# Reading the interface of a minibinder and a helix-turn-helix protein

The surface covered by the binder was mostly helical, formed by one stretch near the start of the target chain and another at its end, together with neighbouring loops. It mixed nonpolar side chains with several lysines and arginines. The target was a helix-turn-helix domain-containing protein from Phascolarctobacterium, and its partner was an 86-residue minibinder.

Target sequence: MWLSVGGMGDVMISEKAMLVGNRIKMMRLAKGLRQKHVADMLTISQSNMSNIESGRSGVNIEHLFTLQEIFACSMNDFFVDIEKSADKSSNKGYTVEDLFKIVAKLKG

Starting binder: SRMREALEIIQEDYGFSEEDQAEVEKLYDDMMEFFNNYYGTPNMPEKFKDFLEDKIEELKANGLDHLIDAFFDLMVIKLFFLKAAQ

Modelled complex:
Amino acid sequence: MWLSVGGMGDVMISEKAMLVGNRIKMMRLAKGLRQKHVADMLTISQSNMSNIESGRSGVNIEHLFTLQEIFACSMNDFFVDIEKSADKSSNKGYTVEDLFKIVAKLKG
Amino acid sequence: SRMREALEIIQEDYGFSEEDQAEVEKLYDDMMEFFNNYYGTPNMPEKFKDFLEDKIEELKANGLDHLIDAFFDLMVIKLFFLKAAQ
Repeated sequence: MWLSVGGMGDVMISEKAMLVGNRIKMMRLAKGLRQKHVADMLTISQSNMSNIESGRSGVNIEHLFTLQEIFACSMNDFFVDIEKSADKSSNKGYTVEDLFKIVAKLKG
Repeated sequence: SRMREALEIIQEDYGFSEEDQAEVEKLYDDMMEFFNNYYGTPNMPEKFKDFLEDKIEELKANGLDHLIDAFFDLMVIKLFFLKAAQ
């Protein structure tokens, strides 16, 4: 049998999809928007929206452009550069990006 | 406040019962107290890891595993607002 354990929900989650999905969730919450409301604006189910935000599903480019309009942000805001969080420490010896990494690691 | 608004949206997104909402409010209060005490100190990353691990273990021990995702959402949005304030 070639199927993996579980058979569903065991799709390999892209690290990049998780990072982009987390950015989408953060901006939505910062704008005070409910997940269902944004899903309706994208004409997708709330379940699909949840999967996008968790990184279980990739977001398509057409939805990113719509999200850019909804959030009034730049396209670059969806692709916060995690690599730059390791370039420079603050006066306190850590950055906010270092704290994001701790959350991401524990979340699994 | 923006954090208070985010908490309300998280509660709505998950559809928590009144009982679960009260538990999430306690998580919110604990988070705010933690950041008040430790953010800006050099030992913040170590203390933050301990705080997260301790709360996750506490939630599991109390049969509140279903609140862990909302707890992480609170952490992430708090950090997002801190980053935006730089």

All structures and changes in binding were computed, and none was measured. At each step, a script edited the running best, initially the starting binder, and the variant was compared with it.

## 1. V76->E

V76->E on the binder sent predicted binding far above that of the starting design. In helix 4, valine had touched only target M26. Glutamate kept that contact, reached target F100 and V103, hydrogen-bonded to N22 and formed a salt bridge with K107. Its longer chain and charged tip probably suited a nonpolar patch with polar partners at its rim. The edit was carried forward.

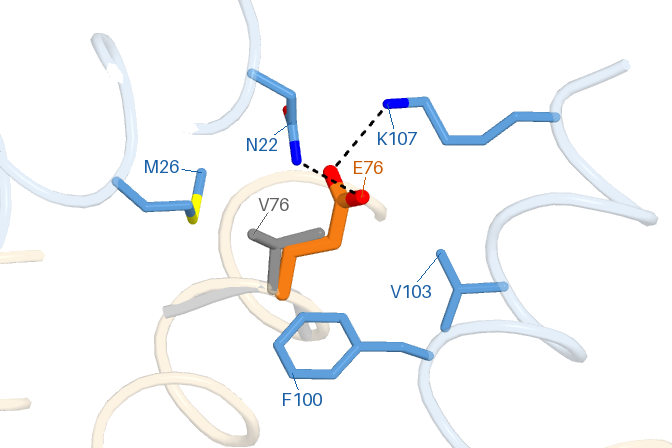
V76->E, with the old side chain gray, the new one orange, and target N22, M26, F100, V103 and K107 blue. Each close-up shows one of several predicted models, with close polar atoms joined by dashes; a bond that most other predictions lack is treated as absent in the text.

## 2. P45->F

Under P45->F, predicted affinity hardly moved. This helix 3 position stayed against target Y94 but exchanged L99 for D98 and I102. Elsewhere, binder I56 gained target L106 and binder Y39 lost target L99. Gains and losses may have balanced, and proline stayed.

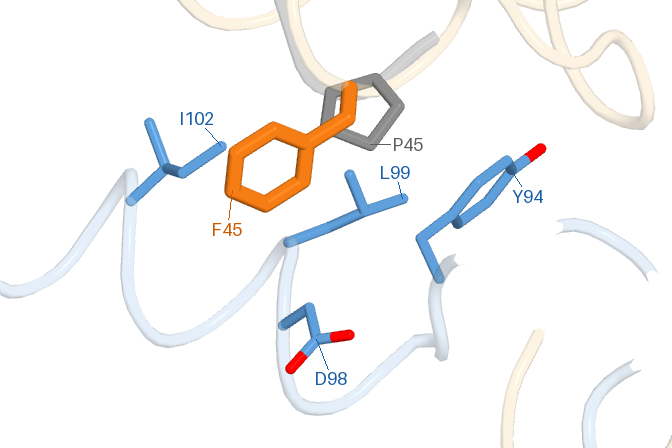
P45->F beside target Y94, D98, L99 and I102.

## 3. D13->Y

D13->Y, when placed in the running best, caused a large unfavorable shift in predicted binding. From helix 1, aspartate had made a salt bridge with target R28 and a hydrogen bond to the backbone of Q35. Tyrosine found no lasting partner, the pose shifted, and binder I9 and I10 lost target L29. The short acidic side chain probably anchored this helix, and it was retained.

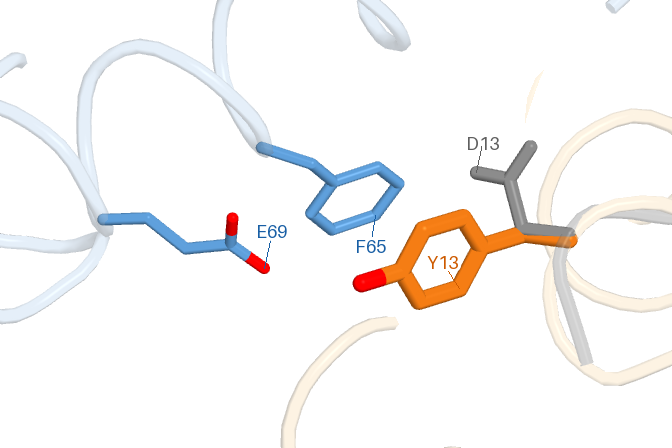
D13->Y, with the old binder laid onto the new pose and target F65 and E69 drawn.

## 4. M44->I

Carrying M44->I, the binder was predicted to bind like the running best. Methionine in helix 3 had lain against target Y94 and L99, whereas the shorter, branched isoleucine reached only Y94. Binder T41 also lost its backbone hydrogen bond to target Y94. These losses carried no evident cost, but the edit was not kept.

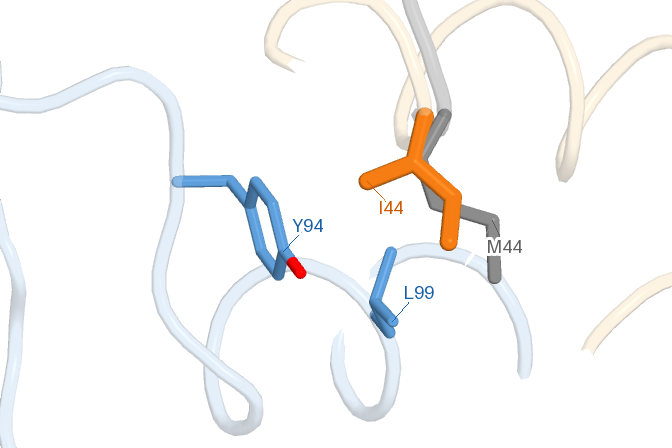
M44->I beside target Y94 and L99.

## 5. A6->L

A6->L on the binder brought predicted binding down. Alanine in helix 1 had only grazed target L29. Leucine settled against it, but binder I9 and I10 both lost their hold on that same residue. The larger side chain seemed to crowd out its neighbours, and the edit was dropped.

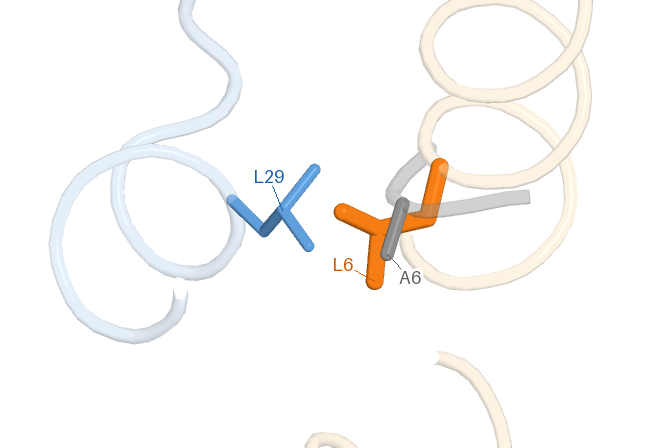
A6->L beside target L29.

## 6. P45->V

Under P45->V, modelled affinity stayed about level. Valine kept the contact with target Y94 and gave up L99, while binder I56 gained target L106. As with phenylalanine, another nonpolar side chain appeared to serve without offering an advantage. Proline remained.

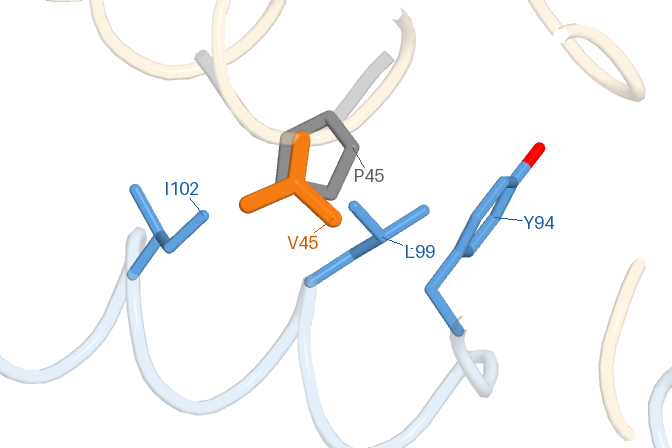
P45->V with target Y94, L99 and I102.

## 7. L52->F

Placed in the running best, L52->F left computed binding about where it was. Both side chains reached from helix 3 to target V103 and L106. The aromatic ring found no additional partner, which may explain why its bulk added nothing. Leucine was kept.

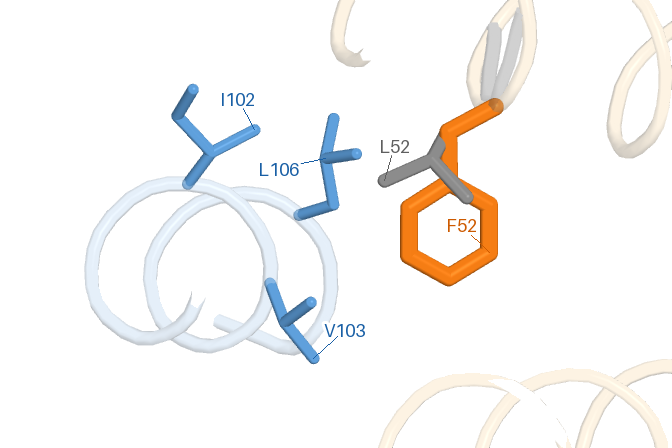
L52->F with target I102, V103 and L106.

## 8. E5->N, K83->M and A84->E

Carrying E5->N, K83->M and A84->E, the binder was predicted to bind better than the running best. In helix 4, methionine gave up lysine's salt bridge with target E97, still touched E97 and I82, and added F100. Binder L82 also gained target V96. Position 5 in helix 1 only brushed target G32 before and after, and position 84 had no stable contact in either form. No single edit could be credited, and all three were carried forward.

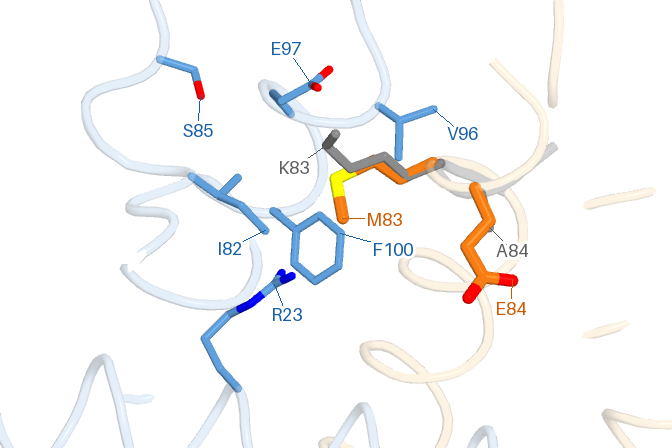
K83->M and A84->E with target R23, I82, S85, V96, E97 and F100.

## 9. E12->A, P42->V and F80->Y

E12->A, P42->V and F80->Y together left predicted binding flat. In helix 1, A12 stayed against target R34 and added a backbone hydrogen bond to it. Loop residue V42 only skimmed target K92, and Y80 in helix 4 kept target M26 and A30. Binder D13 gained a salt bridge with target R34, perhaps offset by binder T41 losing its hydrogen bond. None of the edits was kept.

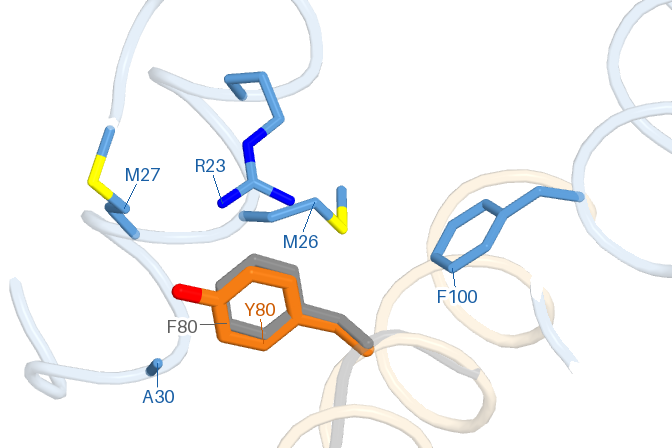
F80->Y with target R23, M26, M27, A30 and F100.

## 10. N5->E

Under N5->E, predicted affinity was essentially unchanged. The restored glutamate, like asparagine, made only glancing contact with target G32. This reversal suggested that position 5 had contributed little in step 8. Asparagine stayed.

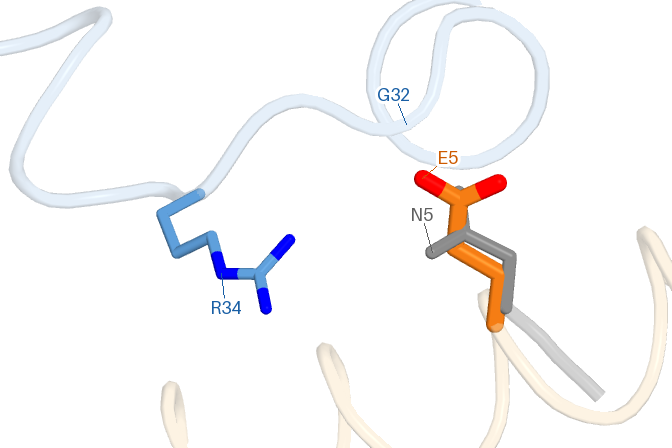
N5->E near target G32 and R34.

## 11. M44->I, F48->L and M83->K

M44->I, F48->L and M83->K, when placed in the running best, left modelled binding about where it was. In helix 3, I44 kept target Y94 and L99, while L48 kept target L99 and I102 but lost V103. K83 regained the salt bridge with target E97 and exchanged I82 and F100 for V96. Lysine's return without a net penalty cautioned against crediting step 8 to methionine alone. The running best was unchanged.

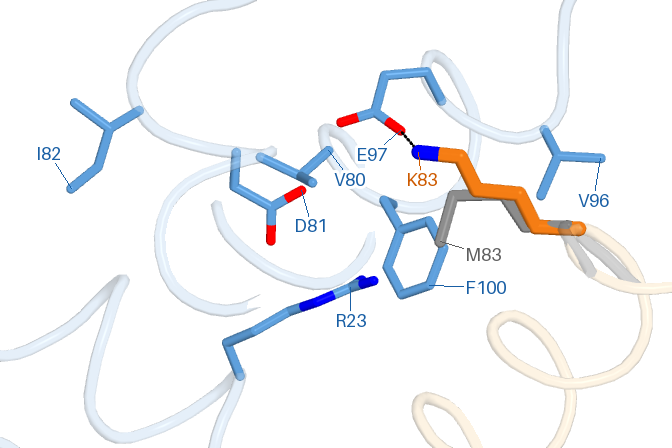
M83->K with target residues including I82, V96, E97 and F100.

## 12. D73->E

Carrying D73->E, the binder was predicted to bind worse than the running best. Both acids reached from helix 4 to form a salt bridge with target K25, so the contacts did not explain the decline. Glutamate's extra methylene may have made the same pairing less favorable. Aspartate was retained.

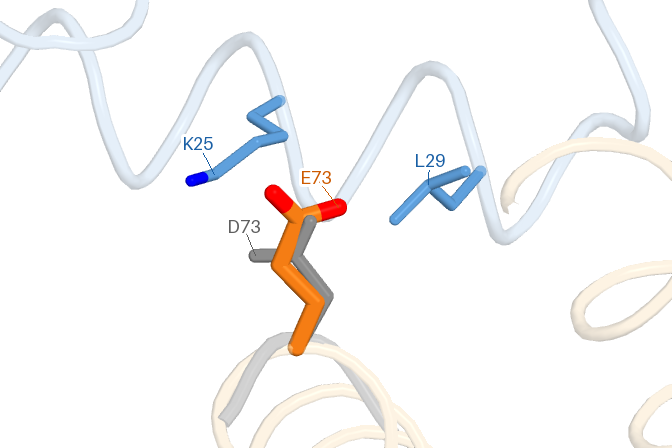
D73->E beside target K25 and L29.

## 13. F48->Y

F48->Y on the binder kept predicted binding level with the running best. Tyrosine covered target L99, I102 and V103 just as phenylalanine had. Its hydroxyl seemed to be accommodated without finding a hydrogen-bond partner on the target. The edit was set aside.

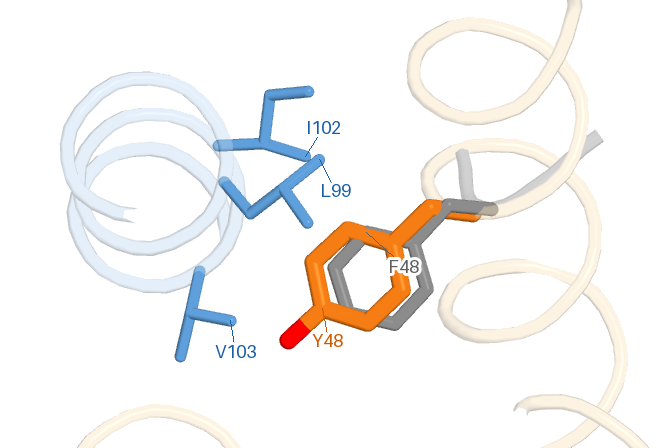
F48->Y with target L99, I102 and V103.

## 14. M44->I

Under M44->I, now tried alone on the newer running best, computed affinity scarcely moved. Isoleucine touched both target Y94 and L99, although binder Y39 lost target L99 and binder T41 lost its hydrogen bond. As in step 4, those loop contacts appeared dispensable. Methionine stayed.

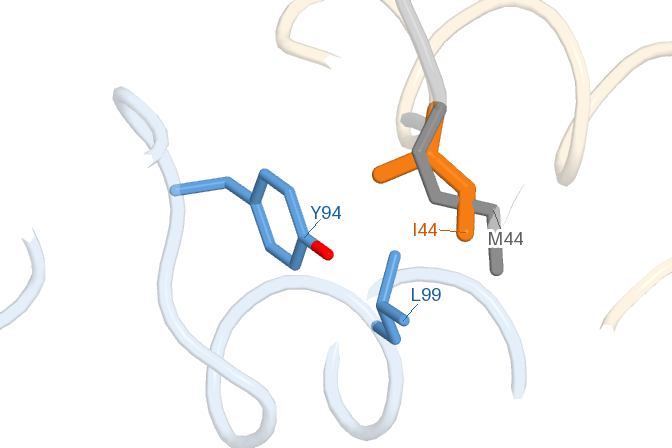
M44->I with target Y94 and L99.

## 15. F80->Y

F80->Y, placed alone in the running best, left predicted binding much as it was. Either ring rested on target M26 and A30, suggesting that the aromatic surface did the work and the hydroxyl added little. Phenylalanine remained.

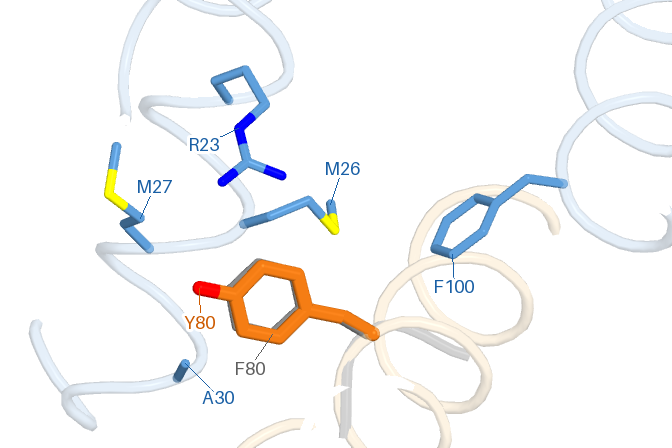
F80->Y near target R23, M26, M27, A30 and F100.

## 16. F72->P

Carrying F72->P, the binder was expected to bind worse than the running best. Phenylalanine in helix 4 had spanned target V103, L106 and K107, whereas proline reached only K107. Binder K49 and E53 also lost target I102 and L106, respectively. Both the missing ring and proline's tendency to disturb helices could have contributed. The edit was dropped.

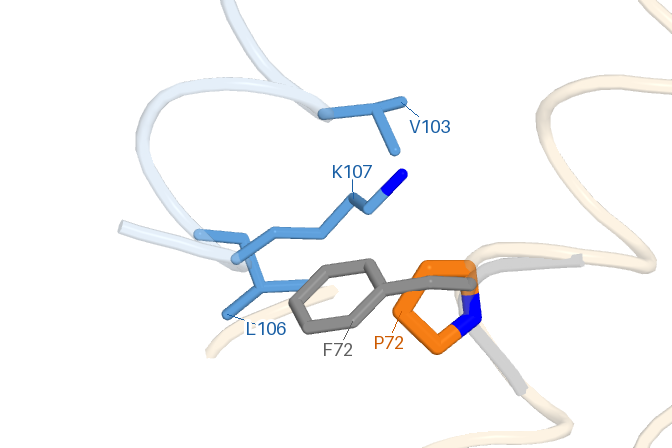
F72->P beside target V103, L106 and K107.

## 17. L7->A

L7->A on the binder raised predicted binding above the running best. Neither side chain at this helix 1 position held a lasting contact with the target, but binder I9 gained target R34 and binder M83 gained target V96. Direct contacts did not explain the gain, though the smaller residue may have let the helices settle differently. The edit was kept.

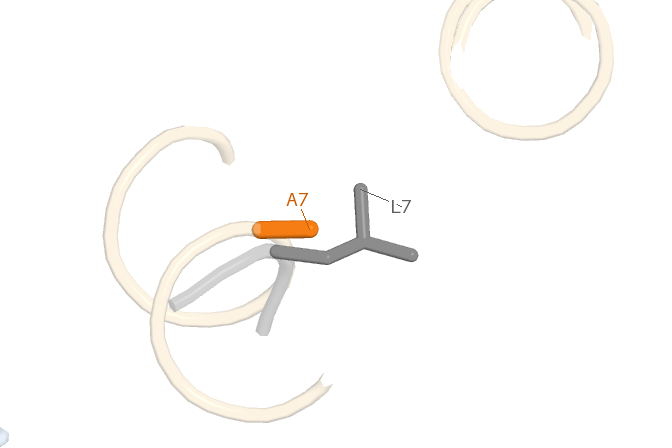
L7->A, with no target residue close enough to be drawn.

## What this target wants from a binder

The overall best design came from step 17 and carried E5->N, L7->A, V76->E, K83->M and A84->E. It was predicted to bind far better than the start, and its interface was modelled with confidence.

Final binder: SRMRNAAEIIQEDYGFSEEDQAEVEKLYDDMMEFFNNYYGTPNMPEKFKDFLEDKIEELKANGLDHLIDAFFDLMEIKLFFLMEAQ

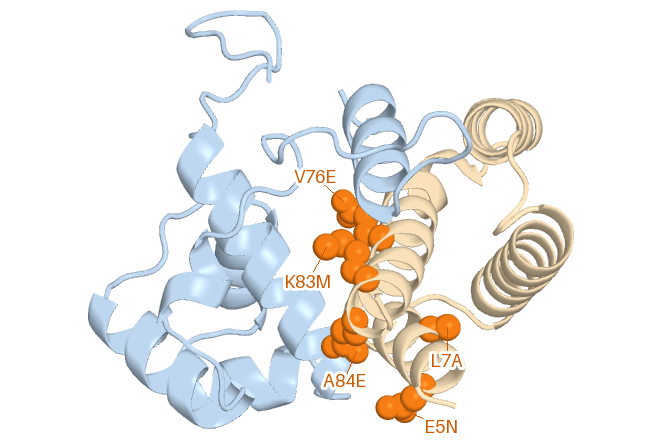
The final complex, with the target pale blue, the binder pale orange and side chains that differ from the start as orange spheres.

The predictions favored three acidic anchors on the binder: glutamate at 76 for target N22 and K107, aspartate at 13 for target R28 and the Q35 backbone, and aspartate at 73 for target K25.

Around them, the favored design offered nonpolar surface. Binder I9, I10, I77, F80 and F81 covered the target from M26 to R34, while binder M44, P45, F48, L52, F72 and L79 covered it from Y94 to K107. The nonpolar or aromatic replacements tried at binder positions 44, 45, 48, 52 and 80 were tolerated without gain. Alanine was preferred to leucine at binder position 7, while M83 and E84 were favored only as part of a group.

The predictions argued against trading the acid at binder position 13 for a bulky ring, lengthening the acid at 73, enlarging position 6 to leucine, or replacing the ring at 72 with proline.